On one face of this target sits its only tryptophan, a broad aromatic side chain on a strand, with arginines crowding in from the neighboring helices and loops. A binder that settles here has to offer that ring something nonpolar while coping with a great deal of positive charge. The target is a DUF4258 domain-containing protein from Chloroflexota, and the binder is a 94-residue helical minibinder. No binding has been measured here: the structures and the outcomes alike are computed.

Target sequence: MSANLVITDHARQRMARRNVSKQQLSFILEHGEETHCAGARLVHLRRKDIPEPLRRVDKFARLEGVTVVLSSDSPTVMTVWRNRRHGLRRIRDKPRYSC
Starting binder sequence: MTVLGRLYALFQEAEREIHRAAHQNAPLRALEAIAERYRQKMSDVIERSPLSPAQRRRMEQVRDVWGLELLPEAFNEFDEAEERLAASGLRHHQ

Predicted structure:
Amino acid sequence: MSANLVITDHARQRMARRNVSKQQLSFILEHGEETHCAGARLVHLRRKDIPEPLRRVDKFARLEGVTVVLSSDSPTVMTVWRNRRHGLRRIRDKPRYSC
Amino acid sequence: MTVLGRLYALFQEAEREIHRAAHQNAPLRALEAIAERYRQKMSDVIERSPLSPAQRRRMEQVRDVWGLELLPEAFNEFDEAEERLAASGLRHHQ
């Protein structure tokens, strides 16, 4: 995990709204699946990405489905999403976005 | 106002319009159309702005990320509402 992440004001607001702490953000970045979309890095946490001992710990289990969106050019967190089941796939399937 | 500030104002306006339409049960296609209209408005702002090539690429990335964030699949207010309903419904499964 990079100790020098820059979190934009927008990303901070989204983290607060979705009850995602900096520790939880770091967890998602460490364990999530990274893909590229819209010129950005999307790190999405699936249930299988959560180490098995932690899947039953509410603090980590509830992060399933959270996506952290990073700039491709810097260690900047641009926003945080909570996607419905299969919603991230639906976004990546849209032809106008380079995914 | 900076280019980034103008894009953010458009993003916030788009969010409000989409939220209002979703609250009124607009179909998914209508919500997507709003998002596309505002993405085009952001493109127009970028196109007419005097930006270096590096600045232009950064603004296009912002447009694309915020464009994705406006889509119903990524619009987290719906997901949060669904989670709240599920949490309140946990009483029915105990």

The tryptophan is Trp81 of the target. In the starting model, the binder's third helix does most of the work around it. Leu68 of the binder packs against the target's Trp81, Ala38, Ile91 and Tyr97, while the binder's Glu69 reaches target residues His10 and Thr79 by hydrogen bonds and Arg14 by a salt bridge. The binder's first helix places Tyr8 and Phe11 against the target's His10, and its second helix sends Glu32 to the target's Lys94 and Glu36 to the target's Arg96. This starting design is the first lead, and each variant below is compared with whichever design leads at that point.

The first variant carries E36H, a swap on the binder's second helix. In the presence of E36H, predicted binding to the target appears about unaffected. Glu36 packs on the target's Arg96 and forms a salt bridge with it; His36 keeps the packing but loses the salt bridge. Farther away, the binder's Asp79 also gives up its contacts with the target's Arg84. An imidazole is a weaker partner for an arginine than a carboxylate is, so the flat result suggests that this one charge pair matters little to the starting design. The swap is not carried forward, and the starting design remains the current lead.

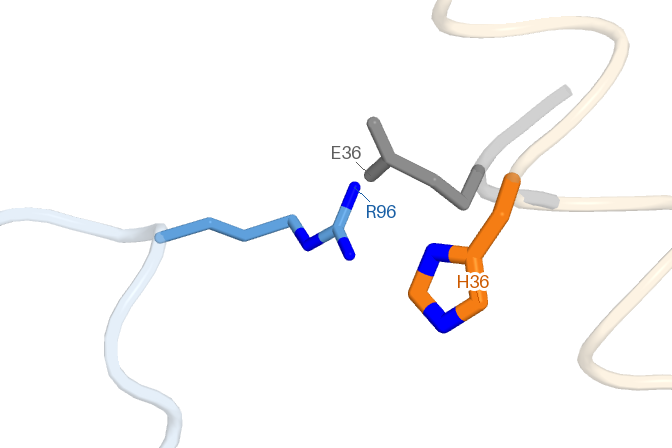
Close-up of E36H, with the old side chain in gray, the new one in orange and the target's Arg96 in blue. Throughout, dashed lines are the polar contacts of just the one model drawn; the description keeps to bonds found in a majority of the models.

The next variant carries F75W, on the third helix. Its affinity for the target is estimated to be higher than that of the current lead. Phe75 has no steady contact with the target, whereas Trp75 packs on the target's Trp81. A few neighboring contacts go, including the one between the binder's Asn76 and the target's Arg82. The likely reason for the gain is size: the larger aromatic side chain reaches a nonpolar surface that phenylalanine leaves alone. F75W is kept, and the design carrying it becomes the current lead.

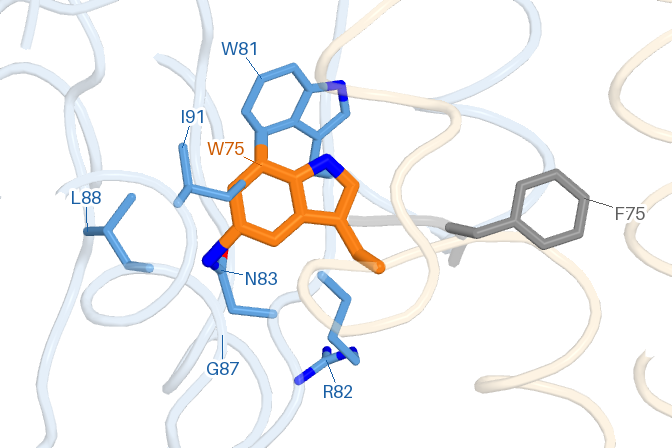
Close-up of F75W, with the target's Trp81, Arg82, Asn83, Gly87, Leu88 and Ile91.

F11Q changes the first helix, where the binder faces the target's His10. For the F11Q variant, the predicted binding affinity declines, and by a large margin. Phe11 packs on His10, and Gln11 still does, so the contact survives in name. What changes is its character: glutamine is polar and has no ring, and it probably gives the histidine a poorer nonpolar partner than phenylalanine does. The binder's Glu69 picks up some packing on the target's Arg14, which evidently does not make up the difference. Phe11 stays.

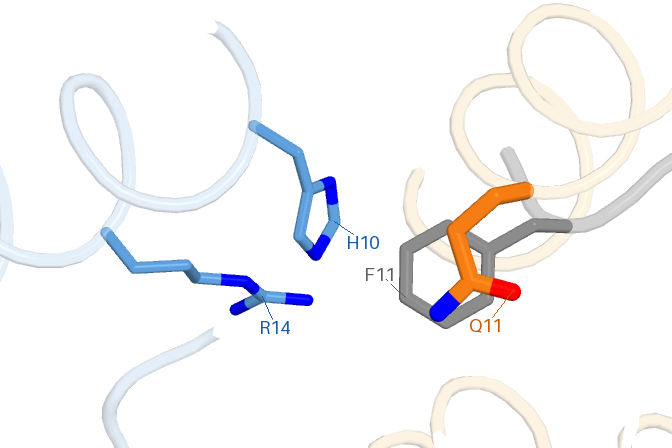
Close-up of F11Q, with the target's His10 and Arg14.

D64L falls on the third helix, beside the loop that holds the target's Ala38. Under D64L, the predicted affinity of this binder moves sharply downward. Asp64 packs on Ala38 in the current lead; with Leu64, the model no longer settles on a placement that can be trusted, so there are no new contacts to read. A lost touch on an alanine hardly explains so large a drop. One possible factor is that leucine removes a negative charge from a binder facing a strongly basic surface. Asp64 is retained.

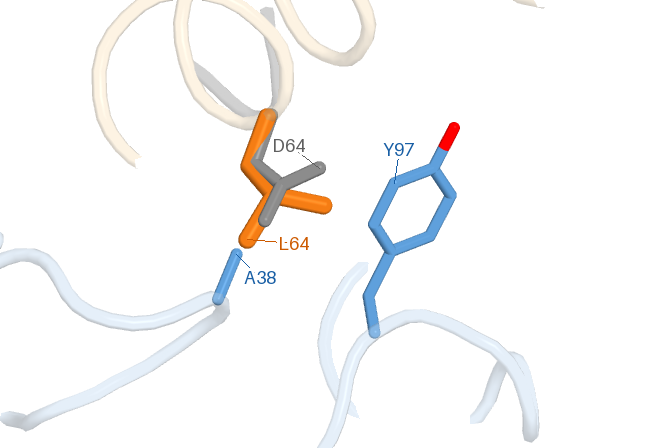
Close-up of D64L, with the target's Ala38 and Tyr97.

P50R and E80R come together, the first in a loop of the binder and the second on its third helix. If the pair is tested, it should come out well ahead of the current lead, according to the prediction. The contacts do not make this easy to understand. Position 50 has no steady contact with the target before or after, and Glu80, which makes only marginal contact with the target's Arg17, gives way to an arginine that sits near two target residues of the same charge, Arg18 and Arg84. The binder also shifts on the target: Pro72 now packs on the target's Trp81, Trp75 packs on the target's Arg90, and Glu73 gains a salt bridge with the target's Arg18. These rearranged contacts may contribute, but the gain cannot be assigned to either swap. Both are carried forward in the new current lead.

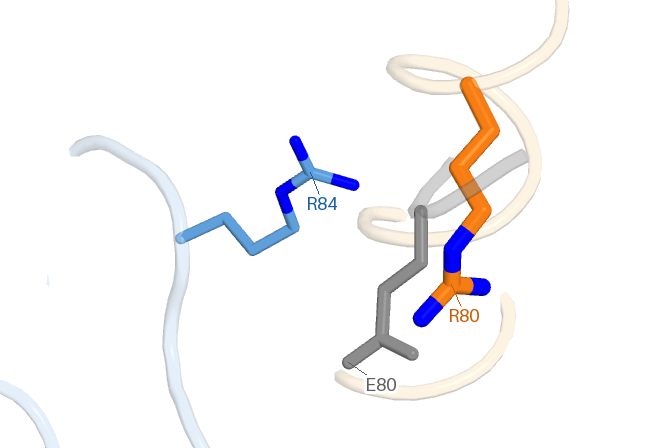
Close-up of E80R, with the old binder laid onto the new pose and the target's Arg84 shown.

E36N and W75D are also made together, on the second and third helices. In the presence of this pair, predicted binding to the target appears strongly diminished. Asn36 keeps packing on the target's Arg96 but loses the salt bridge made by Glu36. At position 75, the tryptophan's packing on the target's Arg90 and Ile91 gives way to a salt bridge between Asp75 and the target's Arg18. The binder moves as well, and Pro72 loses its contact with the target's Trp81. Trading a large aromatic surface for a short charged group is a plausible source of the loss, though the two swaps are not separated here. Neither is adopted.

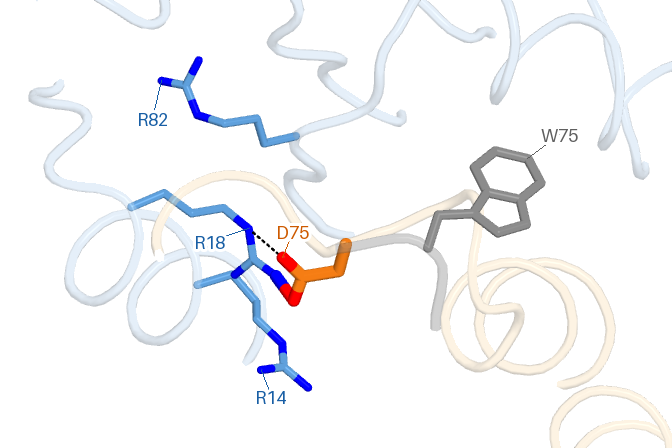
Close-up of W75D, with the old binder laid onto the new pose and the target's Arg14, Arg18 and Arg82 shown.

D64Q returns to the third-helix position next to the target's Ala38. The D64Q variant's affinity for the target is estimated to be far lower than that of the current lead. Asp64 packs on Ala38, and once it becomes Gln64 the model again offers no reliable placement. Leucine is nonpolar and glutamine is polar, yet both do badly here. What they share is the absence of aspartate's negative charge, which may therefore be what counts, although the contacts themselves do not show why. Asp64 stays.

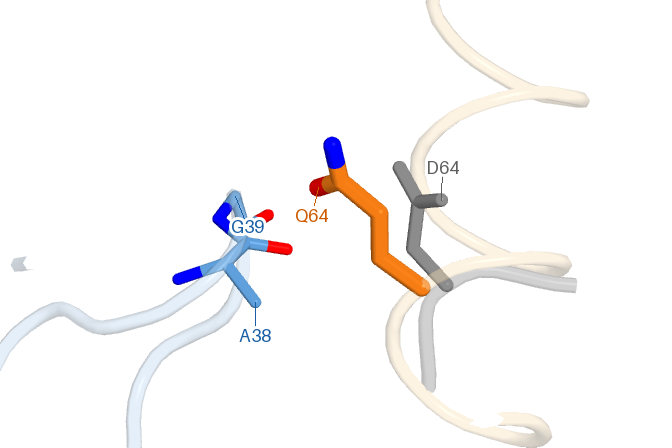
Close-up of D64Q, with the target's Ala38 and Gly39.

E32Q is a swap on the second helix, near the target's Lys94. For the E32Q variant, the binding affinity is predicted to decline by a large amount. Glu32 forms a salt bridge with Lys94, while Gln32 makes only a glancing approach to the same lysine. The side chains are almost the same size, so the lost charge is the natural suspect. The whole binder also shifts, however, and the binder's Trp66 and Pro72 lose their packing on the target's His10 and Trp81, which may add to the cost. The current lead keeps Glu32.

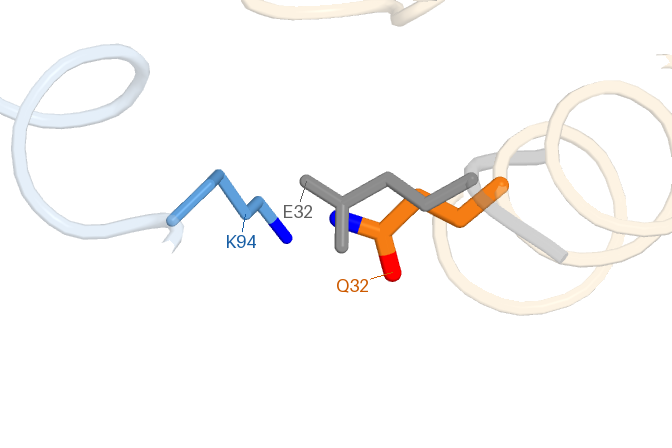
Close-up of E32Q, with the target's Lys94.

E73K reverses a charge on the third helix. Under E73K, the affinity of this binder is not expected to move appreciably. Glu73 has salt bridges with the target's Arg14 and Arg18; Lys73 has neither, and it lies close to another positive side chain, the target's Arg17. On charge alone one would expect a penalty, and the contacts do not explain why none appears. The swap is left out, and the current lead is unchanged.

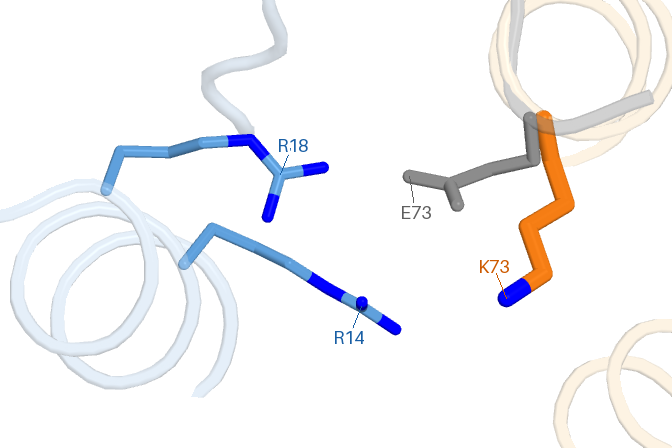
Close-up of E73K, with the target's Arg14 and Arg18.

E69Q and E83D are paired, both on the third helix. If this pair is tested, it should come out far behind the current lead, by prediction. Gln69 keeps the hydrogen bonds to the target's His10 and Thr79 and the packing on Thr79 and Trp81, but loses Glu69's salt bridge with the target's Arg14. Asp83, one carbon shorter than glutamate, no longer holds the salt bridge that Glu83 makes with the target's Arg84. The binder shifts too, and Leu68 gives up the target's Ile91. Weaker charge pairing with the arginines is a reasonable explanation, but this variant cannot say which position is responsible. Both glutamates remain.

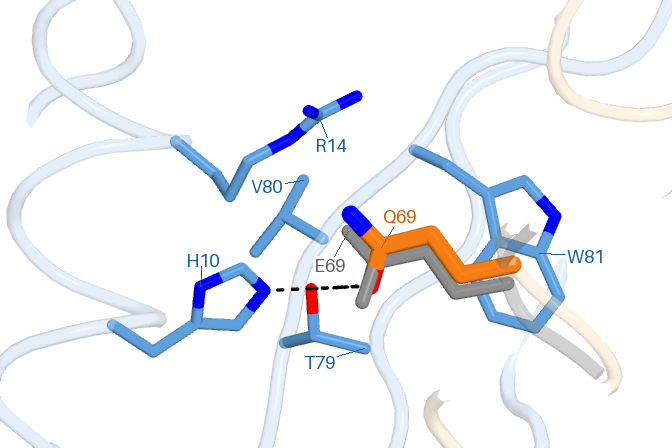
Close-up of E69Q, with the target's His10, Arg14, Thr79, Val80 and Trp81.

E83N changes position 83 by itself. In the presence of E83N, predicted binding to the target appears about unaffected. Glu83 forms a salt bridge with the target's Arg84, and Asn83 has no steady contact at all. This charge pair thus seems to contribute little on its own, perhaps because the binder has other acidic side chains in the area. That makes E69Q the likelier source of the preceding loss, without proving it, since aspartate is not tested alone at position 83. Glu83 stays in the current lead.

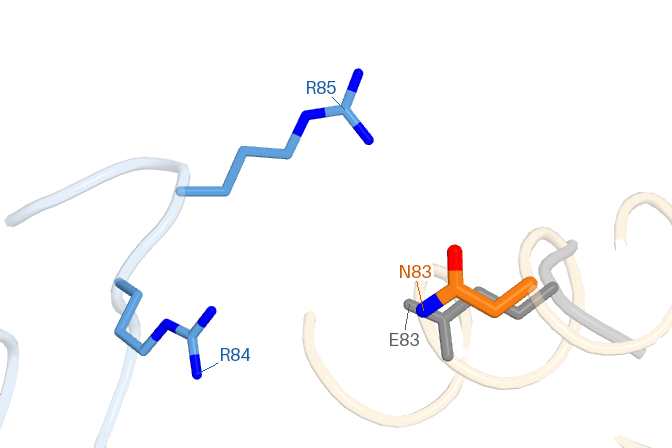
Close-up of E83N, with the target's Arg84 and Arg85.

R80Y revisits the third-helix arginine that the current lead carries. The R80Y variant's affinity for the target is estimated to be plainly lower than that of the current lead. Arg80 sits near two like charges, the target's Arg18 and Arg84, while Tyr80 has no steady contact with the target. Relieving the repulsion might be expected to help, so the local contacts do not account for the result. The binder does shift, losing Pro72's packing on the target's Trp81 and Glu73's salt bridge with the target's Arg18, and those losses may be part of the answer. Arg80 is kept.

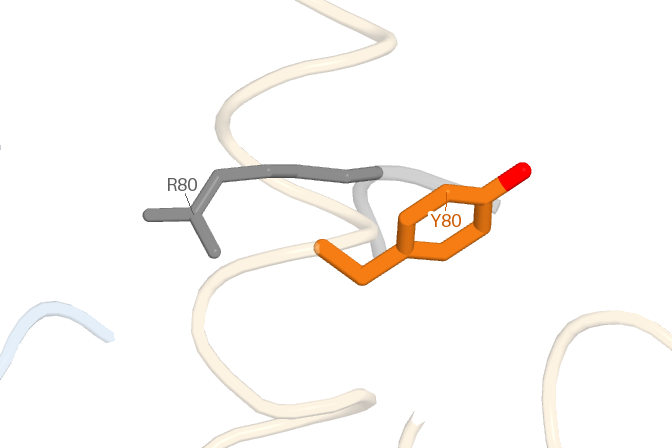
Close-up of R80Y, with the old binder laid onto the new pose; no target residue is close enough to be drawn.

L68Y is placed at the center of the third helix's contact with the target. For the L68Y variant, the predicted binding affinity declines by a large margin. Leu68 packs on four target residues at once: Ala38, Trp81, Ile91 and Tyr97. With Tyr68 the model loses any dependable placement. Tyrosine is bulkier than leucine and carries a polar hydroxyl, so it probably does not fit where leucine is already surrounded. Leu68 stays.

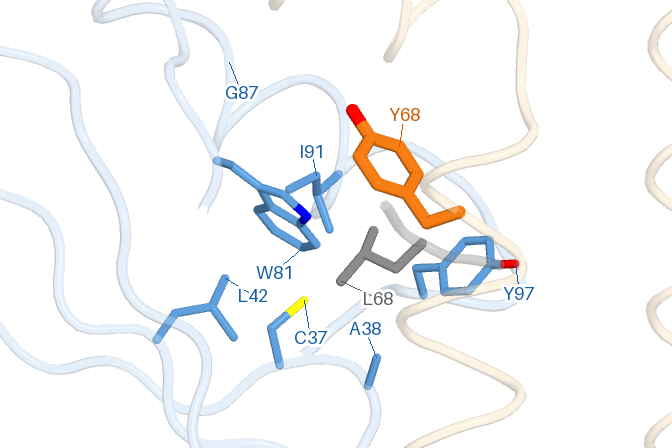
Close-up of L68Y, with the target's Cys37, Ala38, Leu42, Trp81, Gly87, Ile91 and Tyr97.

E15D shortens an acidic side chain on the first helix. Under E15D, the affinity of this binder is predicted not to move to any real extent. Glu15 forms salt bridges with the target's Arg14 and Arg17, and Asp15 forms the same two. With the charge and both partners preserved, a level result is what one would expect. The swap brings no advantage, so the current lead keeps Glu15.

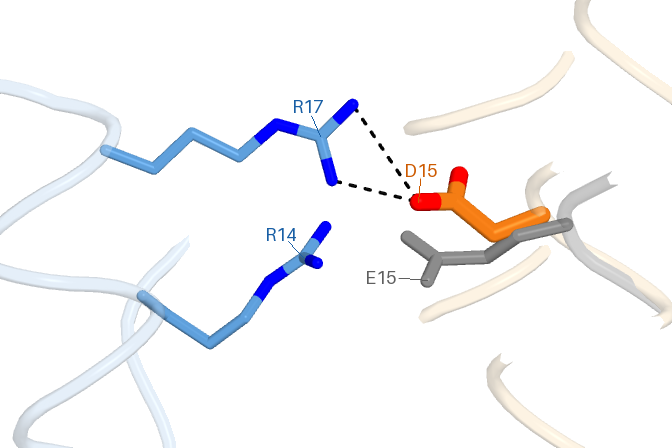
Close-up of E15D, with the target's Arg14 and Arg17.

P72V is on the third helix, over the target's tryptophan. If P72V is tested, it should come out ahead of the current lead, according to the prediction. Pro72 packs on Trp81 and Val72 does the same, one modest nonpolar side chain replacing another. The differences lie nearby: the binder's Trp75 adds packing on the target's Lys94, Asp79 packs on the target's Arg84, and Gln61 exchanges a hydrogen bond with the target's Ser71 for one with Asp73. Leu71, in turn, loses the target's Tyr97. These small adjustments may favor valine, but they do not fully explain the gain. P72V is carried forward, giving a new current lead.

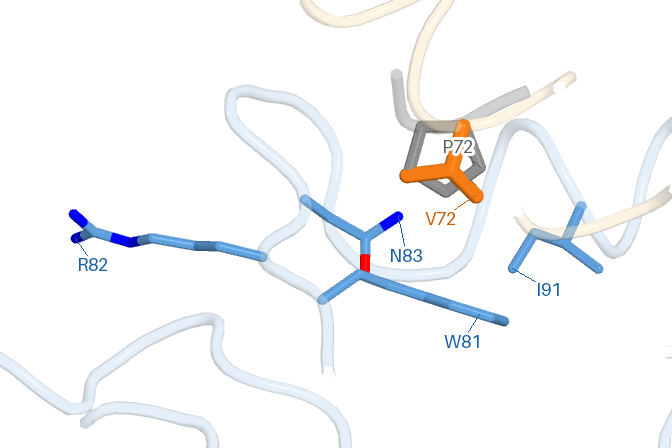
Close-up of P72V, with the target's Trp81, Arg82, Asn83 and Ile91.

V62Y enlarges a side chain on the third helix near the target's Met78. In the presence of V62Y, predicted binding to the target appears about unaffected. Val62 only grazes Met78, while Tyr62 packs on it. Against that gain, the binder's Leu71 loses the target's Lys94 and Asp79 loses the target's Arg84. The added aromatic contact may simply be offset by these losses. Val62 remains in the current lead.

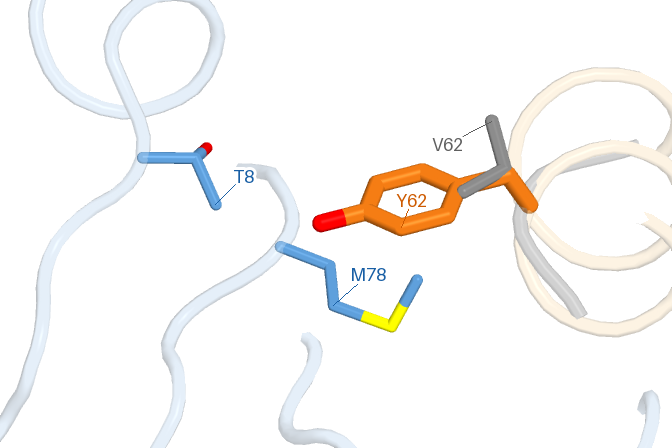
Close-up of V62Y, with the target's Thr8 and Met78.

Q61K and E69Y are combined on the third helix. This variant's affinity for the target is estimated to be far lower than that of the current lead. Lys61 looks good on paper, with a salt bridge to the target's Asp73, a hydrogen bond to Ser71 and packing on Met78. Tyr69 packs on the target's Arg14, Arg18, Thr79 and Trp81 and hydrogen-bonds to Arg18, but it gives up Glu69's salt bridge with Arg14 and its hydrogen bonds to His10 and Thr79. Losing the negative charge at position 69 is the likelier problem, though the two swaps are not tested apart. Neither is adopted.

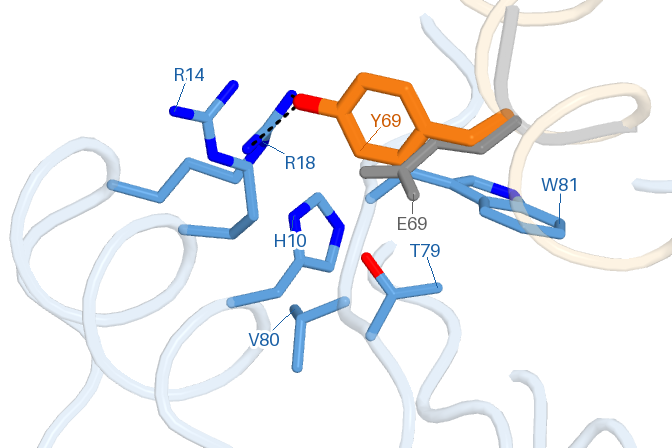
Close-up of E69Y, with the target's His10, Arg14, Arg18, Thr79, Val80 and Trp81.

V62I and R91P are made together, one on the third helix and the other in a loop of the binder. For this variant, the binding affinity is predicted to hold about steady. Ile62 grazes the target's Met78 much as Val62 does, and position 91 has no steady contact with the target before or after. With so little altered at the interface, a flat result is unsurprising. Both swaps are left out.

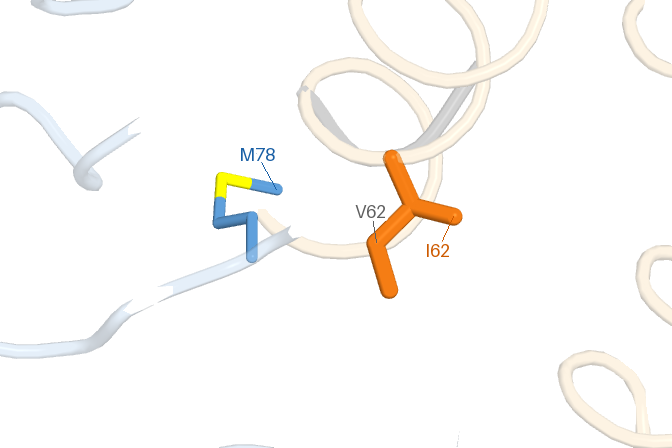
Close-up of V62I, with the target's Met78.

The overall best is therefore the design that combines F75W, P50R, E80R and P72V. It is predicted to bind far better than the starting design.

Final binder sequence: MTVLGRLYALFQEAEREIHRAAHQNAPLRALEAIAERYRQKMSDVIERSRLSPAQRRRMEQVRDVWGLELLVEAWNEFDRAEERLAASGLRHHQ

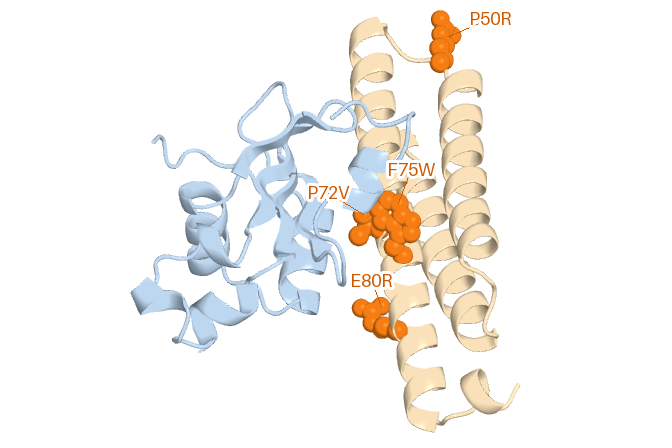
The whole final complex, with the target in pale blue, the binder in pale orange and the side chains that differ from the start shown as orange spheres.

What the predictions favor on this target is a nonpolar center with acidic side chains around it. The center belongs to the binder's third helix. Position 68 wants leucine, which touches the target's Ala38, Trp81, Ile91 and Tyr97 together, and tyrosine there is costly. Position 75 wants a tryptophan: it improves on phenylalanine, and in the final model it lies against the target's Arg90, Ile91 and Lys94. Aspartate at that position appears in a much weaker variant, though alongside another swap. Position 72 wants a small nonpolar side chain on the target's Trp81, with valine predicted to be better than proline. On the first helix, position 11 wants phenylalanine against the target's His10, not glutamine.

Around that center, acidic groups suit the target's arginines and lysine, but they are not equally important. Glu32, opposite the target's Lys94, looks essential, since even the closely matched glutamine is predicted to cost a great deal. Asp64 tolerates neither leucine nor glutamine, for reasons the contacts leave open. Glu69 probably matters as well, because both variants that remove its charge fall far behind, but each carries a second swap. At position 15, aspartate serves as well as glutamate. The charges at 73 and 83 appear dispensable when changed alone, and so does the one at 36, at least in the starting design.

Position 80 is a reminder not to judge by charge alone. Arginine is predicted to do better there than tyrosine despite its positive neighbors, and its share of the gain it brought with P50R remains unknown. Position 62 offers little either way. The predictions advise against disturbing Leu68, Phe11, Glu32 or Asp64, and against giving up the acidic group at 69 for extra packing.